Client: What are the two sequences?

Consultant: The target, a DUF4258 domain-containing protein from Candidatus Roizmanbacteria, is: MRVVYSPHLKDRIKIRNFNENDPRVIFYRADKKYFDTLQNSNISIKNLIYNGAKQQLMKAFIYDKISNSVIIKTIHVESNQEIINRLKIGRYIKR

The starting antibody Fv is: VH: QVQLVQSGAEVKKPGSSVKVSCKASGGSFWFRSGMISWVRQAPGQGLEWMGGIIPIINIANYAQKFQGRVTITADESTSTAYMELSSLRSEDTAVYYCARLGKRDDDHVWGQGTTVTVSS VL: DIQMTQSPSSVSTSVGDRVTITCRASQDISYDLAWYQQKPGKAPKLLIYDAYFLASGVPSRFSGSGSGTDFTLTISTLQPEDFATYYCQQIKNIPPTFGGGTKVDIK

Here is the predicted structure of the unmutated complex.
């Protein structure tokens, strides 16, 4: 099964100066996992060094059955408050 | 390949209620694992999200405009979602759609729509 | 709630023309934006997801761009089947709100 970066993810890594390998690290070694019931995407979260500090990084991905690939869609710094709010309304479901 | 099939057109009087069904043809896992949304469109108007339900955890969310008048439910055993709108007014005359709003084609599905007409 | 402001509300145009439709979010939605095409009597059809990606079977004359708050749908060379109403929708937050629509009519 291949792990593929979307064009948006590639641009975001370059523009925001993320480590190119961080999305793969988060995919394989997540600290927290959720499913996004609105976007129908998988969410993985890991604390990593970003901009000189330990920060909570989130990535979203989908499984593409046609290409038999995992497509990583995005990477962001994620706040605990946003996660709490999304869990409360059922948008995120723990995995 | 997954389809959402809705119940037929309804003609209702002001003050009554309507309940529209939305049956998924894809299998119970697909149905229960993500949000089923309800979106309406009055004649000549735009699209308006009313609410949605996540069947696996049985949590519904509603747009504030419809809070108190709309109830969205799901029956996992029949892979069917329901939207009930109460205290109907003429302004509620619209086509009502159910939809899965996923990012990919196979997770993005709209029902055919159900016309609800509210008239005296 | 995130308000989506779509412009223009309508455009009269001819086959072969370039059509540009804009959508502005009241707050940052990253690239969590979808574009839809809707013809009379039909359910909306997904054209573009994640602001950029064409849905399956959508012709390459359609393209999407933007991130954050300002987004654009472009039809590079309008075809007869493209006369329709177009909507944007943000799926960053619940409620996932729609723009007001843009009707593309024959001139």
């Amino acid at each position: 099964m291949r792990v593929v970066y979307s064009p948006h993810l590639k641009d975001r890594i370059k523009i925001r100066n993320f480590n190119e390998n961080d999305p793969r690290v988060i995919f394989y070694r997540a600290d927290k996992k959720y499913f996004d019931t609105l976007q129908n995407s998988n969410i993985s979260i890991k604390n990593l060094i970003y901009n000189g500090a330990k920060q909570q990084l989130m990535k979203a991905f989908i499984y593409d059955k046609i290409s038999n690939s995992v497509i990583i869609k995005t990477i962001h710094v994620e706040s605990n408050q946003e996660i709490i709010n999304r869990l409360k309304i059922g948008r995120y479901i723990k995995r | 390949q997954v389809q959402l099939v809705q119940s037929g057109a309804e003609v209702k009087k002001p003050g009554s209620s309507v309940k529209v069904s939305c049956k998924a043809s894809g299998g119970s896992f697909w149905f229960r694992s993500g949000m089923i949304s309800w979106v309406r469109q009055a004649p000549g108007q735009g699209l308006e999200w009313m609410g949605g339900i996540i069947p696996i955890i049985n949590i519904a969310n509603y747009a504030q405009k419809f809070q108190g008048r709309v109830t969205i439910t799901a029956d996992e055993s029949t892979s069917t979602a329901y939207m009930e709108l109460s205290s109907l007014r003429s302004e509620d005359t619209a086509v009502y759609y159910c939809a899965r709003l996923g990012k990919r084609d196979d997770d993005h599905v709209w029902g055919q729509g159900t016309t609800v007409t509210v008239s005296s | 709630d995130i308000q989506m402001t779509q412009s223009p509300s309508s455009v009269s145009t001819s086959v072969g023309d370039r059509v540009t439709i804009t959508c502005r979010a009241s707050q940052d939605i990253s690239y969590d934006l979808a574009w839809y095409q809707q013809k009379p009597g039909k359910a909306p059809k997904l054209l573009i997801y994640d602001a950029y990606f064409l849905a399956s079977g959508v012709p390459s004359r359609f393209s999407g761009s933007g991130s954050g708050t300002d987004f654009t749908l472009t039809i590079s060379t309008l075809q007869p089947e493209d006369f329709a109403t177009y909507y944007c929708q943000q799926i960053k937050n619940i409620p996932p709100t729609f723009g007001g629509g843009t009707k593309v009519d024959i001139k």

Client: Where is the site?

Consultant: It centers on the target's T37 to N40 stretch, with H8 and K73 near the light chain and I89 to I93 near CDR-H2 and CDR-L3. Antibody residues carry H: or L:, target residues have no prefix, and numbering is sequential along each chain. Every structure and outcome here is a computed prediction, untested by experiment.

Client: What does L:D50L do?

Consultant: Predicted affinity decreases sharply from the starting design. This CDR-L2 aspartate forms a salt bridge with K73, while the mutant cannot be placed reliably on the target. Leucine offers lysine no countercharge, which probably explains the loss.

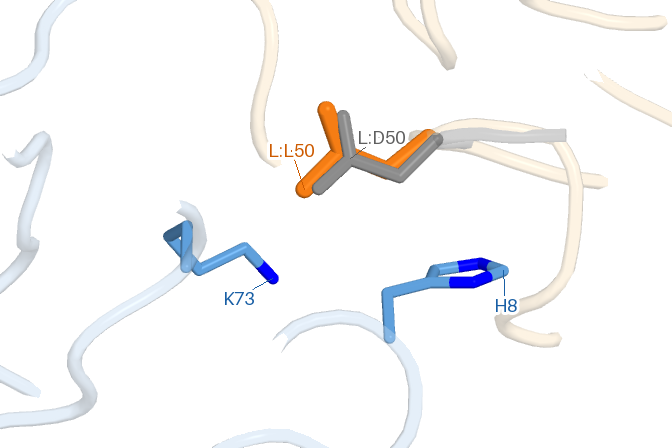
L:D50L is overlaid on the earlier pose near H8 and K73, with the old side chain gray, the new one orange and target residues blue. Only one of the repeated predictions is pictured each time, with dashes for its possible hydrogen bonds; only those that persist from model to model count as bonds in the text.

Client: And L:Y52F, in the same loop?

Consultant: Predicted affinity hardly moves. Tyrosine rests against P7 and H8, and phenylalanine keeps the H8 contact, so the hydroxyl seems dispensable. The starting design stays.

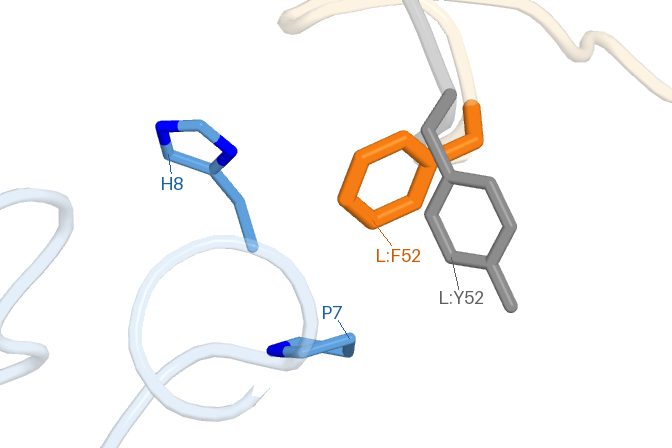
L:Y52F is shown with P7 and H8.

Client: What about L:I91L in CDR-L3?

Consultant: Predicted affinity increases, making this the best design so far. Isoleucine lies against Q39 and shares a backbone hydrogen bond with it. Leucine touches both L38 and Q39, and its backbone bond is with R91. Elsewhere, H:M35 meets L38 and L:K92 pairs with E82, though L:Y52 leaves P7. Branching farther from the backbone may let leucine fit better beside L38.

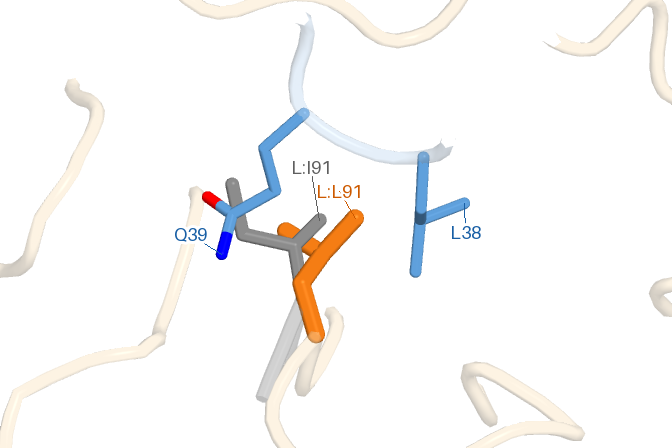
L:I91L is shown with L38 and Q39.

Client: How does L:S30R fare on that background?

Consultant: It increases predicted affinity and is kept. The CDR-L1 serine has no lasting target contact, whereas arginine reaches H76 and forms a salt bridge with E82. It also approaches the positive R86, but L:K92 no longer does, so the new ion pair plausibly comes with little extra repulsion.

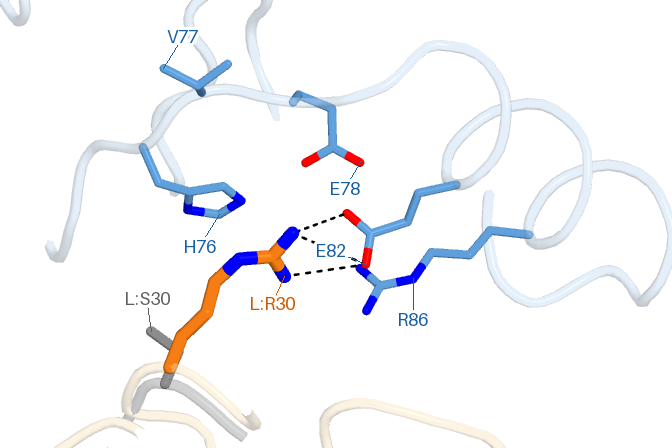
L:S30R is shown with H76, V77, E78, E82 and R86.

Client: What happens with L:N93Y?

Consultant: There is a large decrease in predicted affinity. The CDR-L3 asparagine only grazes R91, and the mutant has no dependable binding pose. Tyrosine might crowd the site or disturb the loop, but such a faint contact cannot settle the cause.

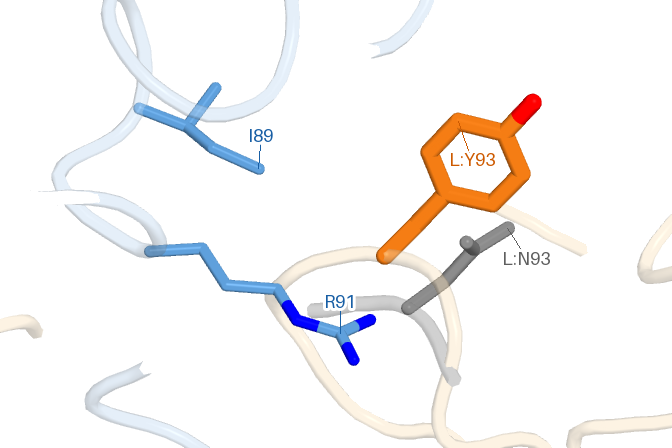
L:N93Y is shown with I89 and R91.

Client: And L:A55V in CDR-L2?

Consultant: Predicted affinity is about level with the best design so far, which stays. Neither residue makes steady contact with the target. L:L91 gains a backbone hydrogen bond with Q39, to no evident benefit.

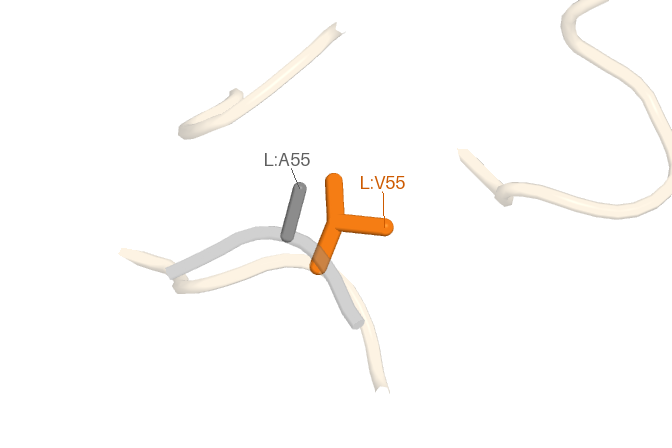
L:A55V is shown, with no target residue close enough to draw.

Client: What does L:F53H do?

Consultant: It leaves predicted affinity essentially unchanged and is not kept. This CDR-L2 phenylalanine sits against S6 and H8, while histidine merely brushes K73. That packing apparently contributes little.

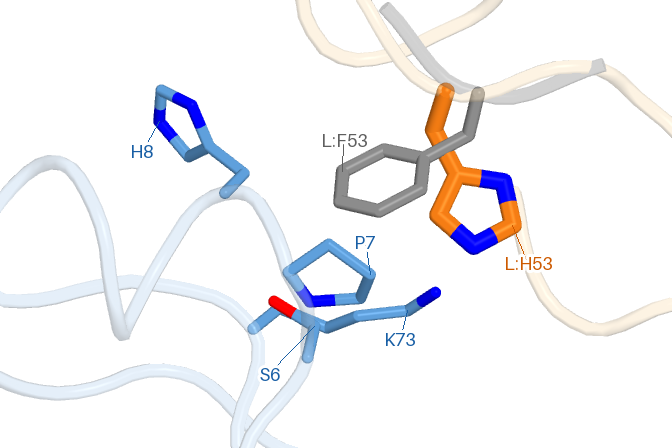
L:F53H is shown with S6, P7, H8 and K73.

Client: What about H:I57L in CDR-H2?

Consultant: Predicted affinity holds steady, and isoleucine stays. Both side chains cover G90 and I93, suggesting that this nonpolar patch accepts either shape.

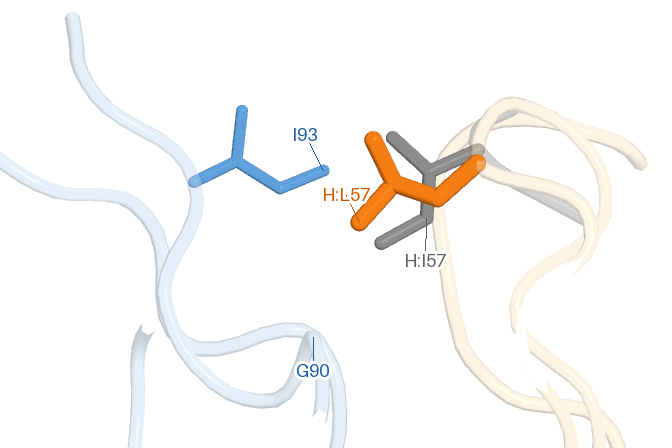
H:I57L is shown with G90 and I93.

Client: And H:G34I in CDR-H1?

Consultant: Predicted affinity decreases. Glycine lightly touches T37 and N40, while isoleucine presses against F35 and N40. H:I59 gains contact with I89 and H:D107 hydrogen-bonds to N40, but H:M35 loses L38, L:Y49 loses a hydrogen bond to K73, and L:R30 nears the positive R12. The added bulk may shift the antibody enough to outweigh the gains.

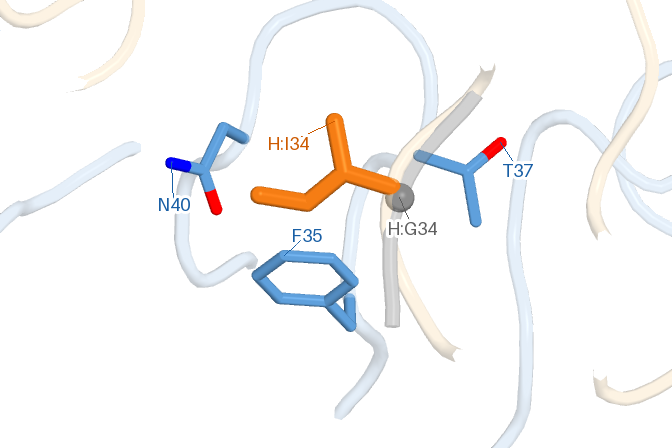
H:G34I is shown with F35, T37 and N40.

Client: How does L:D32N compare?

Consultant: This mutation decreases predicted affinity. In the best design so far, the CDR-L1 aspartate scarcely touches Q39, whereas asparagine hydrogen-bonds to it. The contacts therefore don't explain the result, though the lost negative charge may matter at a site rich in lysine and arginine.

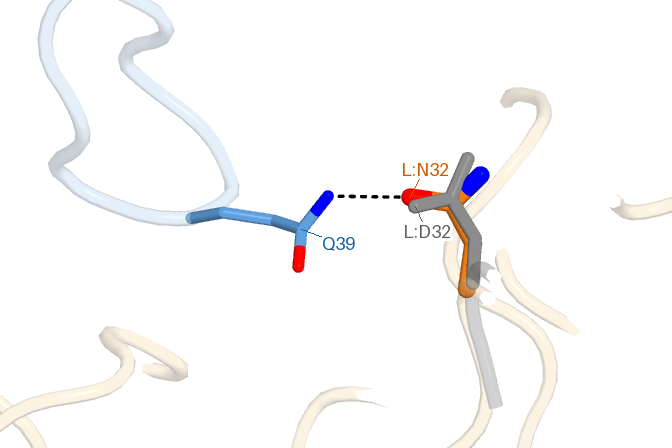
L:D32N is shown with Q39.

Client: What about H:I54F in CDR-H2?

Consultant: Predicted affinity decreases steeply. Isoleucine rests on T37, and phenylalanine extends to I93 as well, while H:I57 loses its own contact with I93. L:L91 gains a backbone bond with Q39. The ring may be displacing a neighbor where there is little spare room.

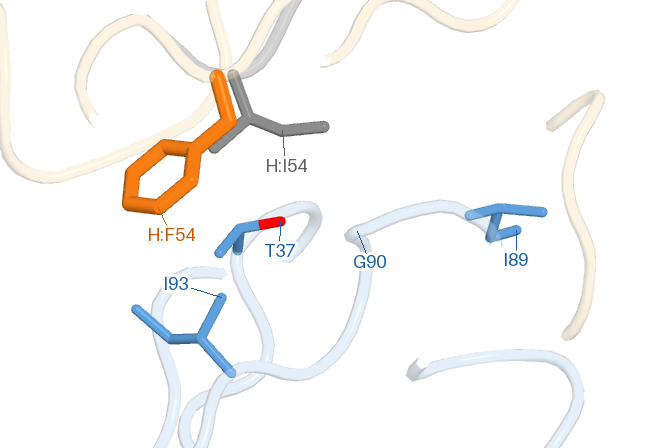
H:I54F is shown with T37, I89, G90 and I93.

Client: And H:L101Y in CDR-H3?

Consultant: Predicted affinity increases, and the mutant becomes the best design so far. Leucine only skims L38 and Q39, but tyrosine settles against L38. H:K103 gains contact with A60 and a backbone hydrogen bond with K73, and L:D32 bonds to Q39, although L:Y49 loses its bond to K73. The larger side chain probably fills space beside the hydrophobic L38.

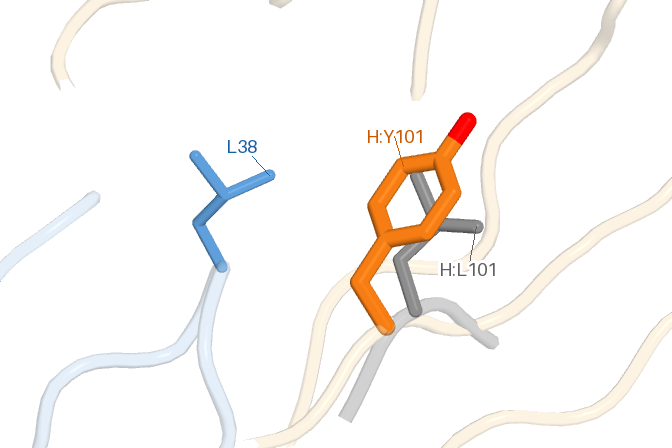
H:L101Y is shown with L38.

Client: What does L:F53Y do there?

Consultant: No real change in predicted affinity follows, so it is not kept. Both rings now lie against S6, H8 and K73. Tyrosine adds a hydrogen bond to S6, which may do little more than replace one to water.

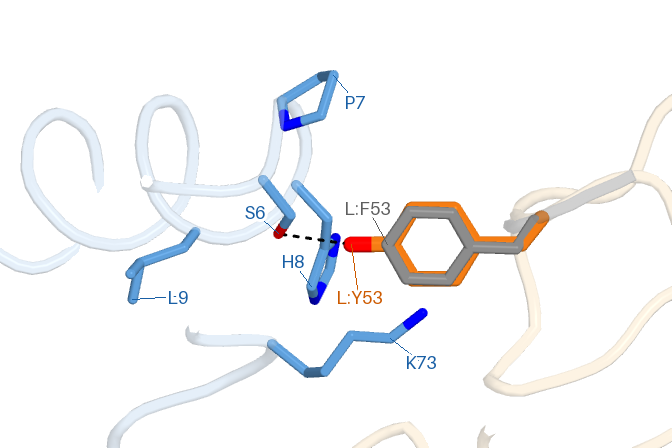
L:F53Y is shown with S6, P7, H8, L9 and K73.

Client: And L:F53D?

Consultant: Here predicted affinity increases, and the mutation is carried forward. Aspartate trades the ring's packing against S6, H8 and K73 for a salt bridge with K73. H:K103 loses its backbone bond with K73 but hydrogen-bonds to Q39, and the framework residue L:Y49 both touches and bonds to Q39. Since histidine and tyrosine make little difference here, the negative charge is the likely advantage.

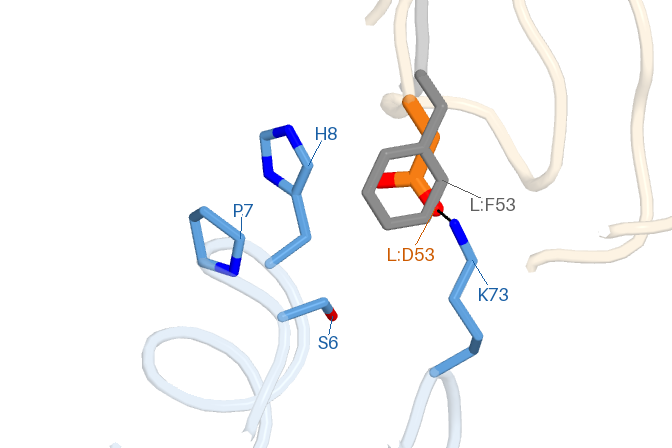
L:F53D is shown with S6, P7, H8 and K73.

Client: What about L:D32S?

Consultant: Predicted affinity decreases. Aspartate now hydrogen-bonds to Q39, which the shorter serine hardly reaches. H:R100 and H:Y101 gain hydrogen bonds with N40, but L:P96 loses L38. Asparagine bonds to Q39 and also lowers predicted affinity, so the missing charge may be the common cause.

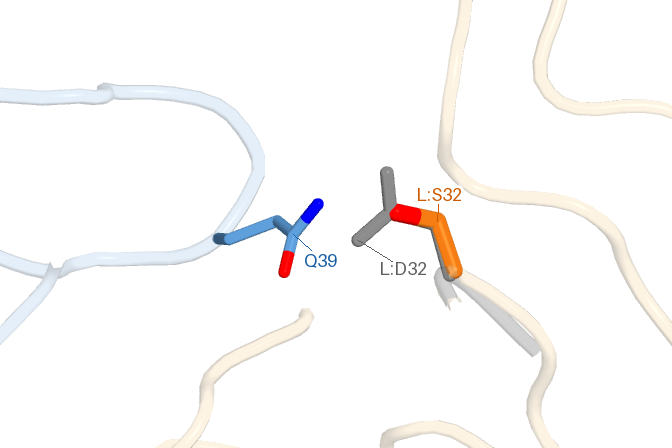
L:D32S is shown with Q39.

Client: Which design is best overall?

Consultant: The one carrying L:S30R/L:F53D/L:I91L/H:L101Y. Its predicted affinity is far above the starting design's, and its interface is modelled with confidence.

Its sequence is: VH: QVQLVQSGAEVKKPGSSVKVSCKASGGSFWFRSGMISWVRQAPGQGLEWMGGIIPIINIANYAQKFQGRVTITADESTSTAYMELSSLRSEDTAVYYCARYGKRDDDHVWGQGTTVTVSS VL: DIQMTQSPSSVSTSVGDRVTITCRASQDIRYDLAWYQQKPGKAPKLLIYDAYDLASGVPSRFSGSGSGTDFTLTISTLQPEDFATYYCQQLKNIPPTFGGGTKVDIK

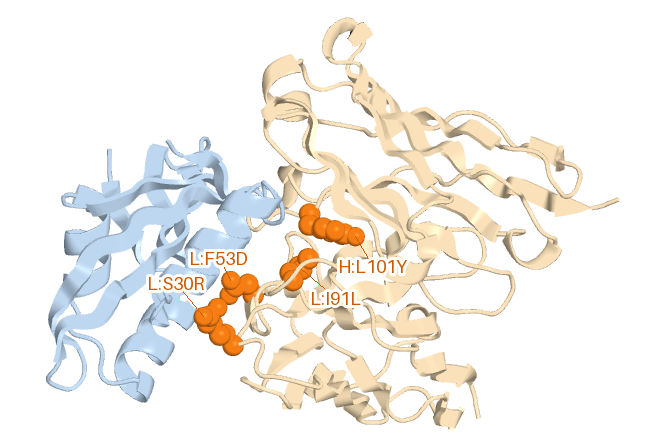
The final complex has the target in pale blue, the binder in pale orange and the changed side chains as orange spheres.

Client: So what does this target want from a binder?

Consultant: The predictions favor close nonpolar packing around L38, supplied by L:L91, H:Y101, H:M35 and L:P96. Beside it, Q39 takes hydrogen bonds from L:D32, L:Y49, H:K103 and the backbone at L:L91. The patch of T37, G90 and I93 suits aliphatic side chains, with isoleucine at H:54 and either isoleucine or leucine at H:57.

They also favor complementary charges, with L:D53 facing K73 and L:R30 facing E82. Aspartate is worth keeping at L:32 and L:50, although neither shows a salt bridge in the final model. They disfavor the neutral replacements tried at those two positions, along with the added bulk of H:G34I, H:I54F and L:N93Y. An extra contact or hydrogen bond is not enough by itself to increase predicted affinity.